Target, the iron-sulfur cluster assembly protein CyaY from Thioalkalivibrio sulfidiphilus: MADISFSLHAEQTLESLLERMSEFDALADLDMDIIDGVLTLEFDDGGKLILNRQEAASQIWLASPEGPAHFGYDADRDAWLNDRTGESLTDTLNRVLSAGCGETIRL

Starting binder, an antibody Fv: VH: QVQLQQSGPRLVRPSQTLSLTCAISGDSVTNQYVAWSWIRQSPSRGLEWLGRTYYLVEWWNEYAVSVKSRITVNPDTSRNQFTLQLNSVTPEDTALYYCARQNTWGPDEYIGYWGQGTLVTVSS VL: QSALTQPASVSGSPGQSITISCTGTSSDVRSIDYVTWYQQHPDKAPKVLLYYVNTRPSGVSSRFSGSKSGNTASLTISGLQAEDQADYHCSSDLGGGRFVFGGGTKLTVL

Backbone model:
Amino acid sequence: MADISFSLHAEQTLESLLERMSEFDALADLDMDIIDGVLTLEFDDGGKLILNRQEAASQIWLASPEGPAHFGYDADRDAWLNDRTGESLTDTLNRVLSAGCGETIRL
Amino acid sequence: QVQLQQSGPRLVRPSQTLSLTCAISGDSVTNQYVAWSWIRQSPSRGLEWLGRTYYLVEWWNEYAVSVKSRITVNPDTSRNQFTLQLNSVTPEDTALYYCARQNTWGPDEYIGYWGQGTLVTVSS
Amino acid sequence: QSALTQPASVSGSPGQSITISCTGTSSDVRSIDYVTWYQQHPDKAPKVLLYYVNTRPSGVSSRFSGSKSGNTASLTISGLQAEDQADYHCSSDLGGGRFVFGGGTKLTVL
């Protein structure tokens, strides 16, 4: 981890998340993709989720129906953590995706 | 210094739309570290957060449930301002309205910069 | 009912300490850990005193401190002064930076 740049690490994280999300039937029919390094997903009701890399802050930034959230990488926990709450990106996405599709999602 | 200057009518008739504008100096409405919020205050209900707009790749809006069906908050990047529209007002919408900059990044999530306030009366 | 409950009023004498409570009563309040306190003098906009329960912005007196226990956050003002007479509002995060305010507390300094 210390051997790679934030840019590469964040890109790998987004690609991994998209791949994992695509494995769920509840999500597979949704419009989701990574375009220009931005992961986007639209729920059936028109709600949206966007994950973007914020280079200046070395963070992954989320916008969703819950509002904005900003995640920094914590090497000791091997996780991206919300800079306000300490919640992991994965736990946040599990909640947002589950609410958006109406089924339990556990990435 | 960040300053927020409000403008708009102070008297609005019932059933009409309340419209207020907040001009920003010392910051950009596209600042991704903050959101641009509207709050109102009345003796009977105290402070009420109404909604906000913010920019992250595209524009986002969030609104309080109590007004969600009637409220719109729009940015105006060319004039560096943002607006409140509240439709179908009643006398219960009479309040002192504030625009504000709400910090959304890091542990510092609070409303640190407020406009001067506009007392809006809804009456025939 | 409000998601955050505050006493309508409190009073104290100069030099005393007083405490104002803010209690989360709704499942919509994610955590009392993100409570912000505002002071509002008459005819002025609110001014932040404490955020994140007990963090003071630059320029706020150390006489203001915060704490929490369970679903209740508290603002304590020590060494009460006449200028502390104001309305005090708590707020909490509903998620993603949206705020809900308590009903407010009027502090009278006797």
């Amino acid at each position: 981890m210390a051997d790679i740049s934030f840019s590469l690490h964040a890109e790998q994280t987004l690609e991994s998340l998209l791949e994992r999300m695509s494995e769920f039937d509840a999500l597979a029919d949704l419009d989701m993709d990574i375009i220009d390094g931005v992961l986007t997903l639209e729920f059936d009701d028109g709600g949206k989720l966007i994950l973007n890399r914020q280079e200046a802050a070395s963070q992954i930034w989320l916008a969703s129906p819950e509002g904005p959230a900003h995640f920094g990488y914590d090497a000791d926990r091997d996780a991206w953590l919300n800079d306000r709450t300490g919640e992991s990106l994965t736990d946040t996405l599990n909640r947002v995706l589950s609410a958006g599709c109406g089924e339990t999602i556990r990435l | 210094q960040v300053q927020l200057q409000q403008s708009g009518p102070r008297l609005v008739r019932p059933s009409q739309t309340l419209s207020l504008t907040c001009a920003i100096s010392g910051d950009s409405v596209t600042n991704q570290y903050v959101a641009w919020s509207w709050i109102r205050q009345s003796p009977s209900r105290g402070l009420e957060w109404l909604g906000r707009t913010y920019y992250l790749v595209e524009w986002w809006n969030e609104y309080a449930v109590s007004v969600k069906s009637r409220i719109t908050v729009n940015p105006d990047t060319s004039r560096n301002q943002f607006t409140l529209q509240l439709n179908s007002v009643t006398p219960e919408d009479t309040a002192l309205y504030y625009c504000a900059r709400q910090n959304t990044w890091g542990p510092d999530e609070y409303i640190g910069y407020w406009g001067q306030g506009t007392l809006v009366t809804v009456s025939s | 009912q409000s998601a955050l409950t505050q006493p309508a009023s409190v009073s104290g004498s100069p030099g005393q300490s007083i405490t104002i409570s803010c209690t989360g009563t709704s499942s919509d309040v994610r955590s009392i850990d993100y409570v912000t306190w505002y002071q509002q003098h008459p005819d002025k906009a609110p001014k932040v005193l404490l955020y994140y329960v007990n963090t003071r912005p630059s320029g706020v007196s150390s006489r203001f401190s915060g704490s929490k226990s369970g679903n209740t956050a508290s603002l304590t003002i020590s060494g009460l002064q006449a200028e502390d007479q104001a309305d005090y509002h708590c707020s909490s995060d509903l998620g993603g930076g949206r705020f809900v305010f308590g009903g407010g507390t009027k502090l009278t300094v006797l």

The site spans a face of CyaY's strands, including Lys48, Ile50, Trp61 and Ala63, and the loops bearing Glu66, Asp83 and Arg84. Binder residues are marked HC (heavy chain) or LC (light chain) and numbered sequentially along each chain; unmarked residues are the target's. All structures and binding effects here are computed predictions, not experimental findings.

Hypothetically, would swapping HC Tyr54 to Met, HC Trp105 to Asn and LC Asp93 to Gln make binding worse or better?

Prediction: Far worse. HC Tyr54 originally rests on Pro68, while HC Trp105 lies against Ala57, Gln59 and His70 and hydrogen-bonds to Gln59 and Asp83. Losing both rings may matter, but the variant cannot be placed reliably, so the cause is uncertain. The start remains the running best.

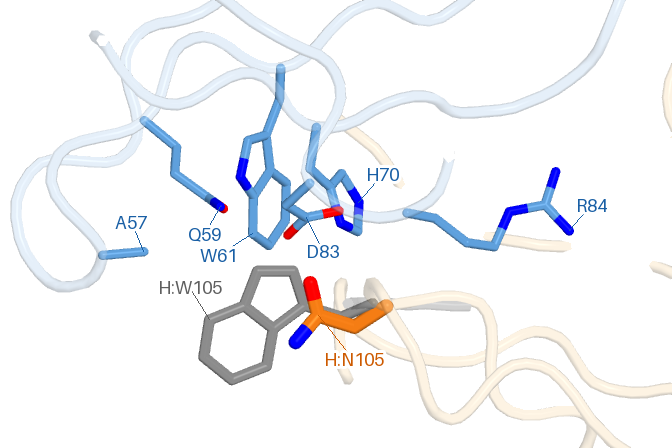
HC Trp105 (gray) to Asn (orange), with target residues including Gln59, His70 and Asp83 in blue. Here and below, any dashes link polar atoms that lie close in one sampled model; the text goes by what most predictions agree on, which may be fewer bonds.

Is the variant with HC Trp60 to His, HC Glu109 to Gln and LC Gly95 to His going to bind worse?

Prediction: Yes, much worse. HC Trp60 covers Lys48, Ile50, Ala63 and Ser64, and HC Glu109 forms a salt bridge with Arg84. The swaps shrink that ring and remove that charge, though no dependable structure emerges to show the consequences.

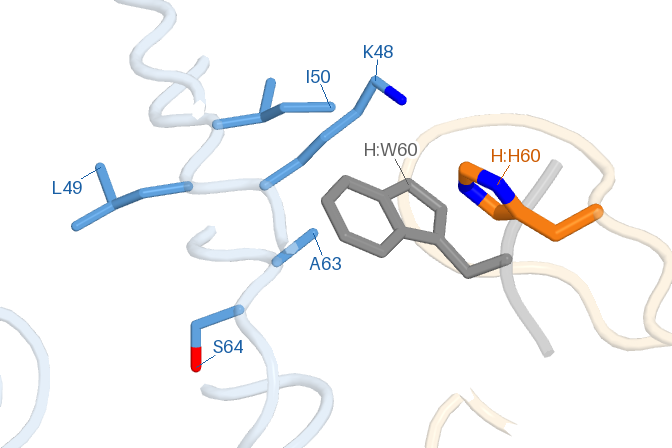
HC Trp60 to His, with Lys48, Ile50, Ala63 and Ser64.

True or false: HC Trp105 to Asp would boost affinity.

Prediction: False; modelled affinity goes down. Aspartate gives up tryptophan's packing and hydrogen bonds and only grazes His70. The neighboring HC Gly106 also loses its backbone hydrogen bond to Asp83. A negative charge may be unwelcome so near that acidic residue.

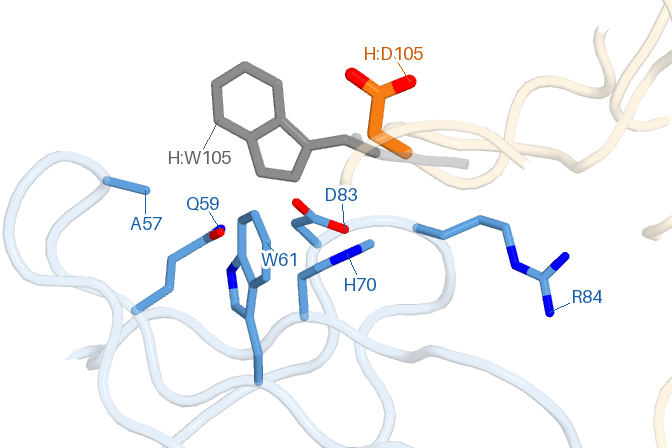
HC Trp105 to Asp, with Gln59, His70 and Asp83.

In which direction do HC Trp60 to Phe and LC Gly96 to Trp shift affinity?

Prediction: Neither; affinity is likely unchanged. HC Phe60 still covers Lys48, Ile50 and Ala63, suggesting that a smaller aromatic ring can serve. LC Trp96 trades a backbone hydrogen bond to Glu66 for packing against Pro65, Glu66, Arg95 and Ala99, while HC Trp105 loses its hydrogen bonds. Neither swap is kept.

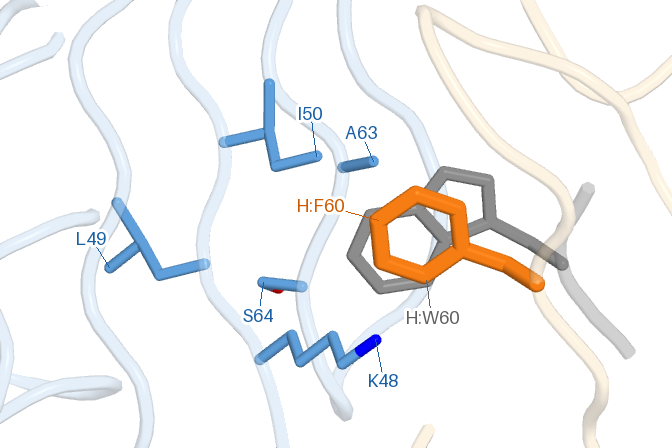
HC Trp60 to Phe, with Lys48, Ile50 and Ala63.

If you tried HC Val57 to Ser, LC Tyr34 to Thr and LC Tyr52 to Trp, what would you anticipate?

Prediction: A steep decline. Beforehand, HC Val57 sits against Val38, Ile50 and Asn52, LC Tyr34 against Arg84 and Thr85, and LC Tyr52 hydrogen-bonds to the Arg84 backbone. Reduced packing at both patches is plausible, but the new binding geometry is too uncertain to tell.

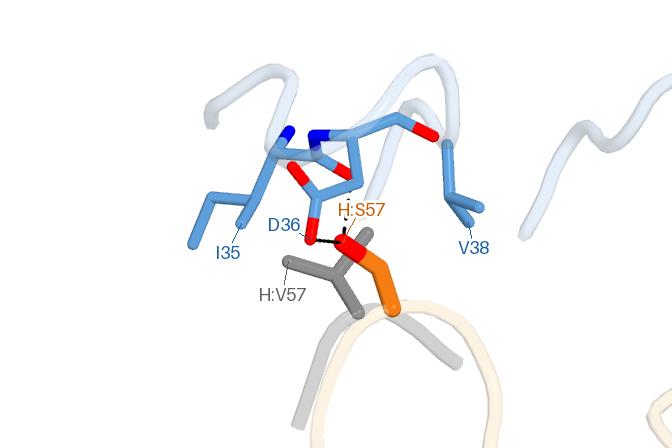
HC Val57 to Ser, with the old binder overlaid on the new pose and Ile35, Asp36 and Val38 drawn.

Would HC Pro107 to Val make this binder worse or better?

Prediction: Neither. Proline only brushes Asp83, and valine only brushes Asp83 and Arg84, so neither seems to contribute much. Nearby contacts rearrange without net benefit, and the start is still the running best.

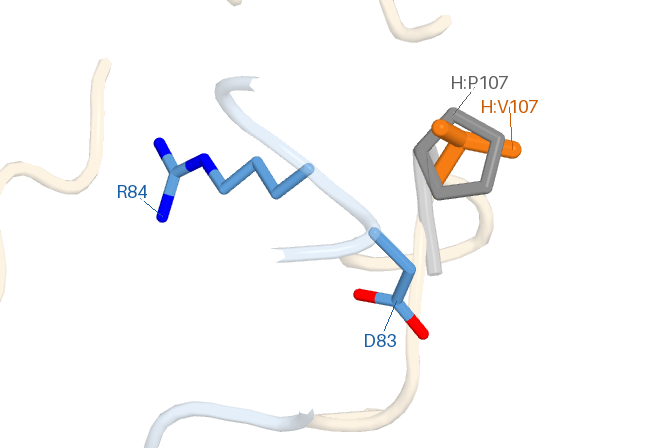
HC Pro107 to Val, with Asp83 and Arg84.

Will the variant with HC Leu56 to Phe, LC Tyr34 to Phe and LC Pro57 to Ala bind worse?

Prediction: No, better. HC Leu56 reaches Trp61 and Ala63; phenylalanine adds Ile50, Asn52 and Leu62, plausibly because a broad ring suits this largely nonpolar face. LC Phe34 keeps the packing against Arg84 and Thr85, and LC position 57 makes no lasting contact either way. This step cannot separate the three swaps, and all enter the running best.

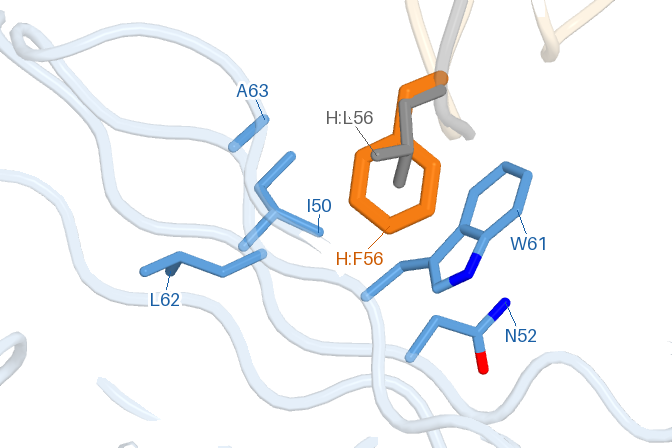
HC Leu56 to Phe, with Ile50, Asn52, Trp61, Leu62 and Ala63.

True or false: HC Phe56 to Leu, LC Phe34 to Tyr and LC Gly96 to Asn would raise affinity.

Prediction: False; computed affinity falls. HC Leu56 lets go of Ile50 and Asn52, LC Asn96 loses the backbone bond to Glu66, and LC Tyr34 packs much as phenylalanine does. This fits a preference for the ring at HC position 56 without proving it. The running best stands.

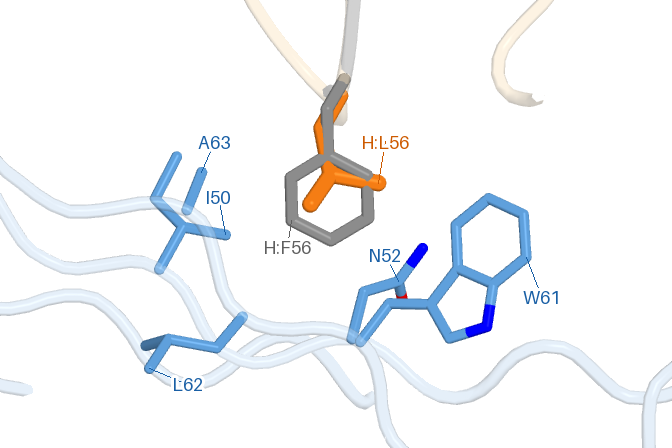
HC Phe56 to Leu, with Ile50, Asn52 and Trp61.

Which way do HC Pro107 to Lys and LC Gly96 to Asn move affinity?

Prediction: Neither way; it likely holds level. HC Lys107 gives up the packing that proline now makes against Asp83 and forms no salt bridge in return. LC Asn96 again loses the Glu66 bond, hinting that the reversions account for the previous step's decline. Both swaps are set aside.

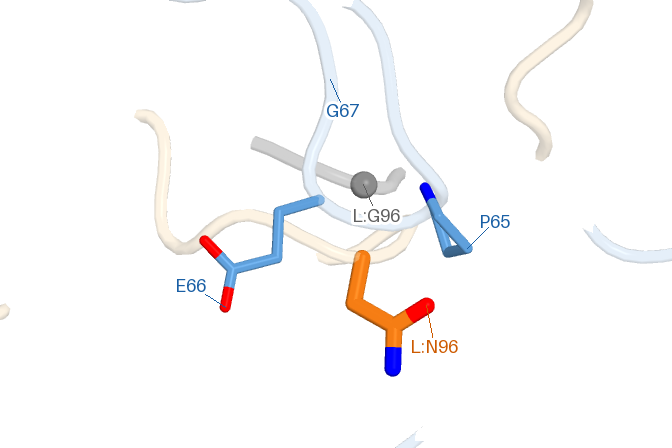
LC Gly96 to Asn, with Pro65, Glu66 and Gly67.

What outcome would you anticipate from LC Tyr52 to His?

Prediction: A slight improvement. Both rings merely skim Arg84 in this background, so direct contacts do not explain it. Elsewhere, HC Glu109 settles against Arg84 and HC Pro107 loses its packing against Asp83. LC His52 joins the running best.

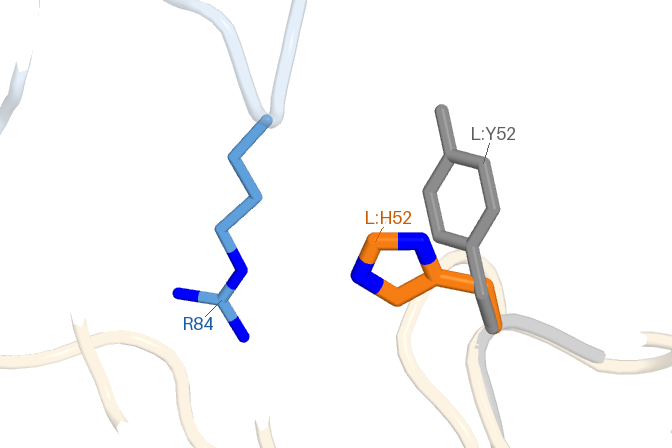
LC Tyr52 to His, with Arg84.

Hypothetically, would HC Trp105 to Gly make binding worse or better?

Prediction: Neither better nor worse. Tryptophan's packing against Pro68 and His70 dwindles to glancing contact, but HC Gly106 regains its backbone bond to Asp83, perhaps in compensation. The large ring appears dispensable here, though the swap is not adopted at this step.

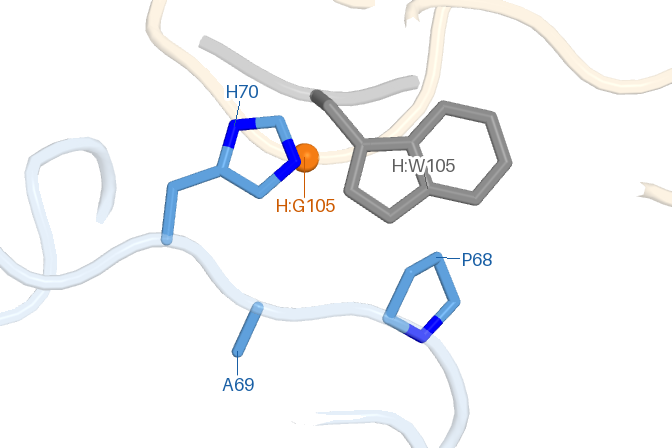
HC Trp105 to Gly, with Pro68, Ala69 and His70.

Is the LC Phe99 to Thr variant going to bind worse?

Prediction: No, about equally. Neither side chain touches the target consistently. Indirect changes seem to cancel: HC Gln32 and HC Thr104 gain hydrogen bonds to Gln54 and His70, respectively, while some packing against Trp61, Pro68 and Arg84 disappears. The running best is unchanged.

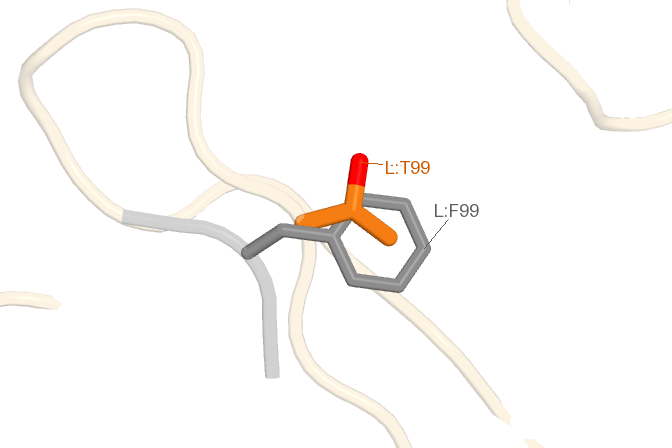
LC Phe99 to Thr, with no target residue near enough to draw.

True or false: HC Val57 to Ile with HC Glu58 to Gln would boost affinity.

Prediction: False; expected affinity drops sharply. HC Ile57 keeps Val38 and Ile50 and adds Asn52. HC Gln58 still lies against Ile50 but, being neutral, loses the salt bridge to Lys48. That loss is the likelier cause, although the swaps are not tested separately. Both are discarded.

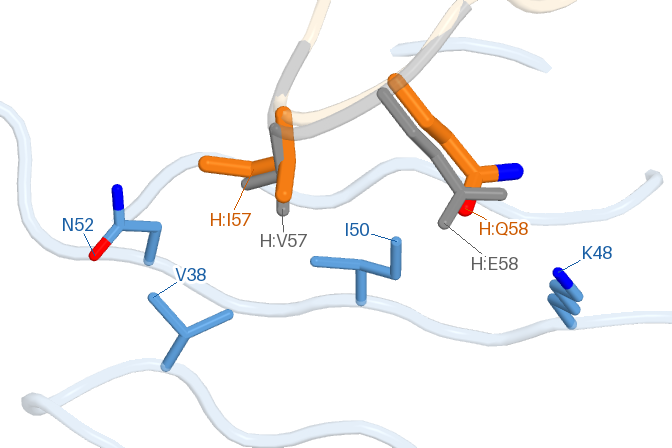
HC Val57 to Ile and HC Glu58 to Gln, with Val38, Lys48, Ile50 and Asn52.

In which direction do HC Phe56 to Ile and HC Trp60 to Val shift affinity?

Prediction: Downward, likely by a lot. HC Ile56 retains phenylalanine's partners except Leu62. HC Val60, however, loses Lys48 and Ser64 and scarcely reaches Ile50 and Ala63. Short, branched side chains probably cannot cover the strands as the two rings do, and the rings stay.

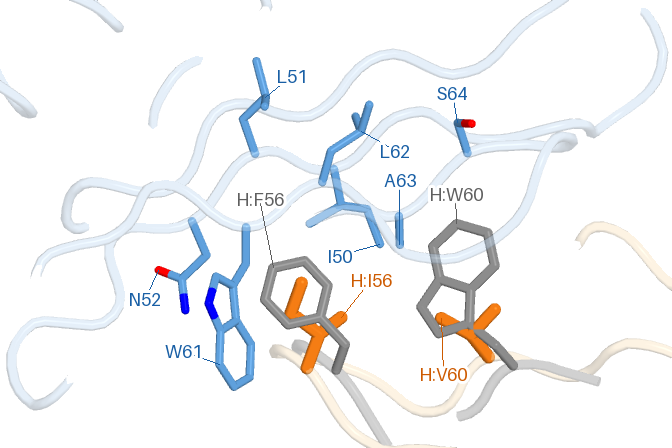
HC Phe56 to Ile and HC Trp60 to Val, with Ile50, Trp61, Ala63 and Ser64.

If you tried HC Trp105 to Gly together with LC Phe99 to Thr, what would you anticipate?

Prediction: An improvement. HC Gly105 gives up the ring's packing and LC Thr99 has no stable contact, but other residues engage. HC Thr104 meets Pro68, HC Gly106 hydrogen-bonds to Asp83, and LC Asp93 exchanges a backbone hydrogen bond with Arg84 for a salt bridge. Each swap alone is neutral, so removing both bulky groups may let the loops settle differently. The pair enters the running best.

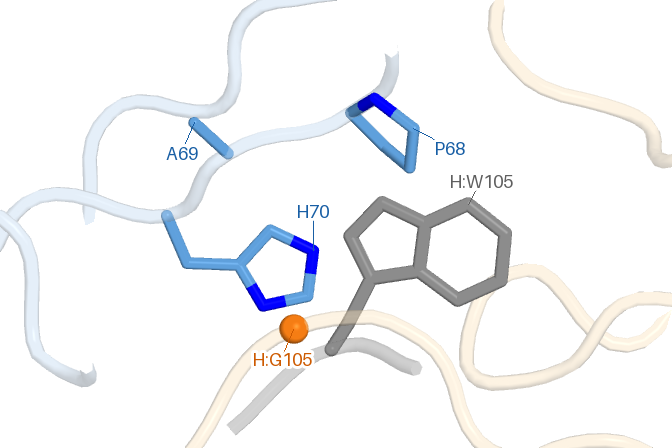
HC Trp105 to Gly, with Pro68, Ala69 and His70.

Would HC Gln32 to His, LC Phe34 to Asn and LC Gly97 to Leu make binding worse or better?

Prediction: Far worse. HC His32 turns faint contacts into a hydrogen bond to Gln54 and packing against Trp61. However, LC Asn34 loses the ring's hold on Arg84 and Thr85, and LC Leu97 loses glycine's backbone bond to Glu66. The light-chain losses seem to outweigh the gain, and none of these swaps is kept.

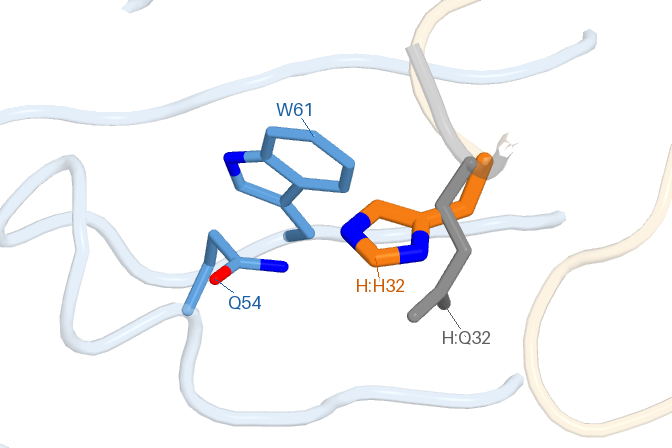
HC Gln32 to His, with Gln54 and Trp61.

The best design overall: VH: QVQLQQSGPRLVRPSQTLSLTCAISGDSVTNQYVAWSWIRQSPSRGLEWLGRTYYFVEWWNEYAVSVKSRITVNPDTSRNQFTLQLNSVTPEDTALYYCARQNTGGPDEYIGYWGQGTLVTVSS VL: QSALTQPASVSGSPGQSITISCTGTSSDVRSIDFVTWYQQHPDKAPKVLLYHVNTRASGVSSRFSGSKSGNTASLTISGLQAEDQADYHCSSDLGGGRTVFGGGTKLTVL

It carries HC Leu56 to Phe, HC Trp105 to Gly, LC Tyr34 to Phe, LC Tyr52 to His, LC Pro57 to Ala and LC Phe99 to Thr. It is predicted to bind far better than the start, with a confidently modelled interface.

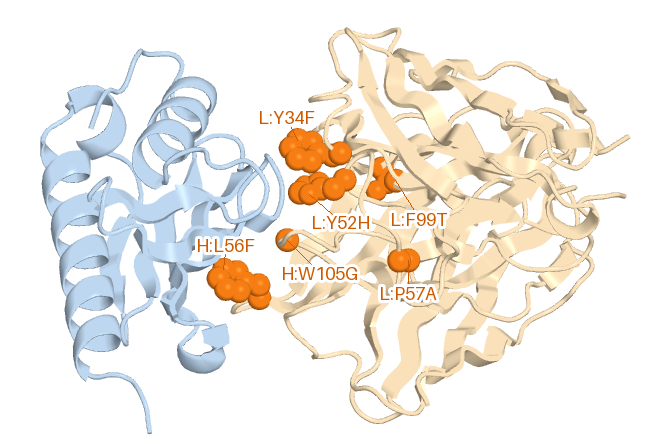
The final complex, with the target pale blue, the binder pale orange and side chains that differ from the start as orange spheres.

What does this target want from a binder?

On the strands, the predictions favor broad aromatic cover: HC Phe56 across Ile50, Trp61 and Ala63, and Trp, or perhaps Phe, at HC position 60. Beside them belong a nonpolar HC Val57 and an acidic HC Glu58 paired with Lys48. HC Tyr33 and HC Tyr54 add packing against Trp61 and Pro68.

At the target's loops, the predictions favor surrounding Arg84 with the acids HC Glu109 and LC Asp93 and the ring of LC Phe34, with a slight preference for His at LC position 52. HC Gly106 and LC Gly97 supply backbone bonds to Asp83 and Glu66, and the small HC Gly105 and LC Thr99 help as a pair.

They disfavor Asp at HC position 105. Less certainly, because those swaps come in groups, they also argue against neutralizing the salt-bridging acids, adding bulk at LC position 97, and replacing the rings at HC positions 56 and 60 or LC position 34 with smaller, nonaromatic side chains.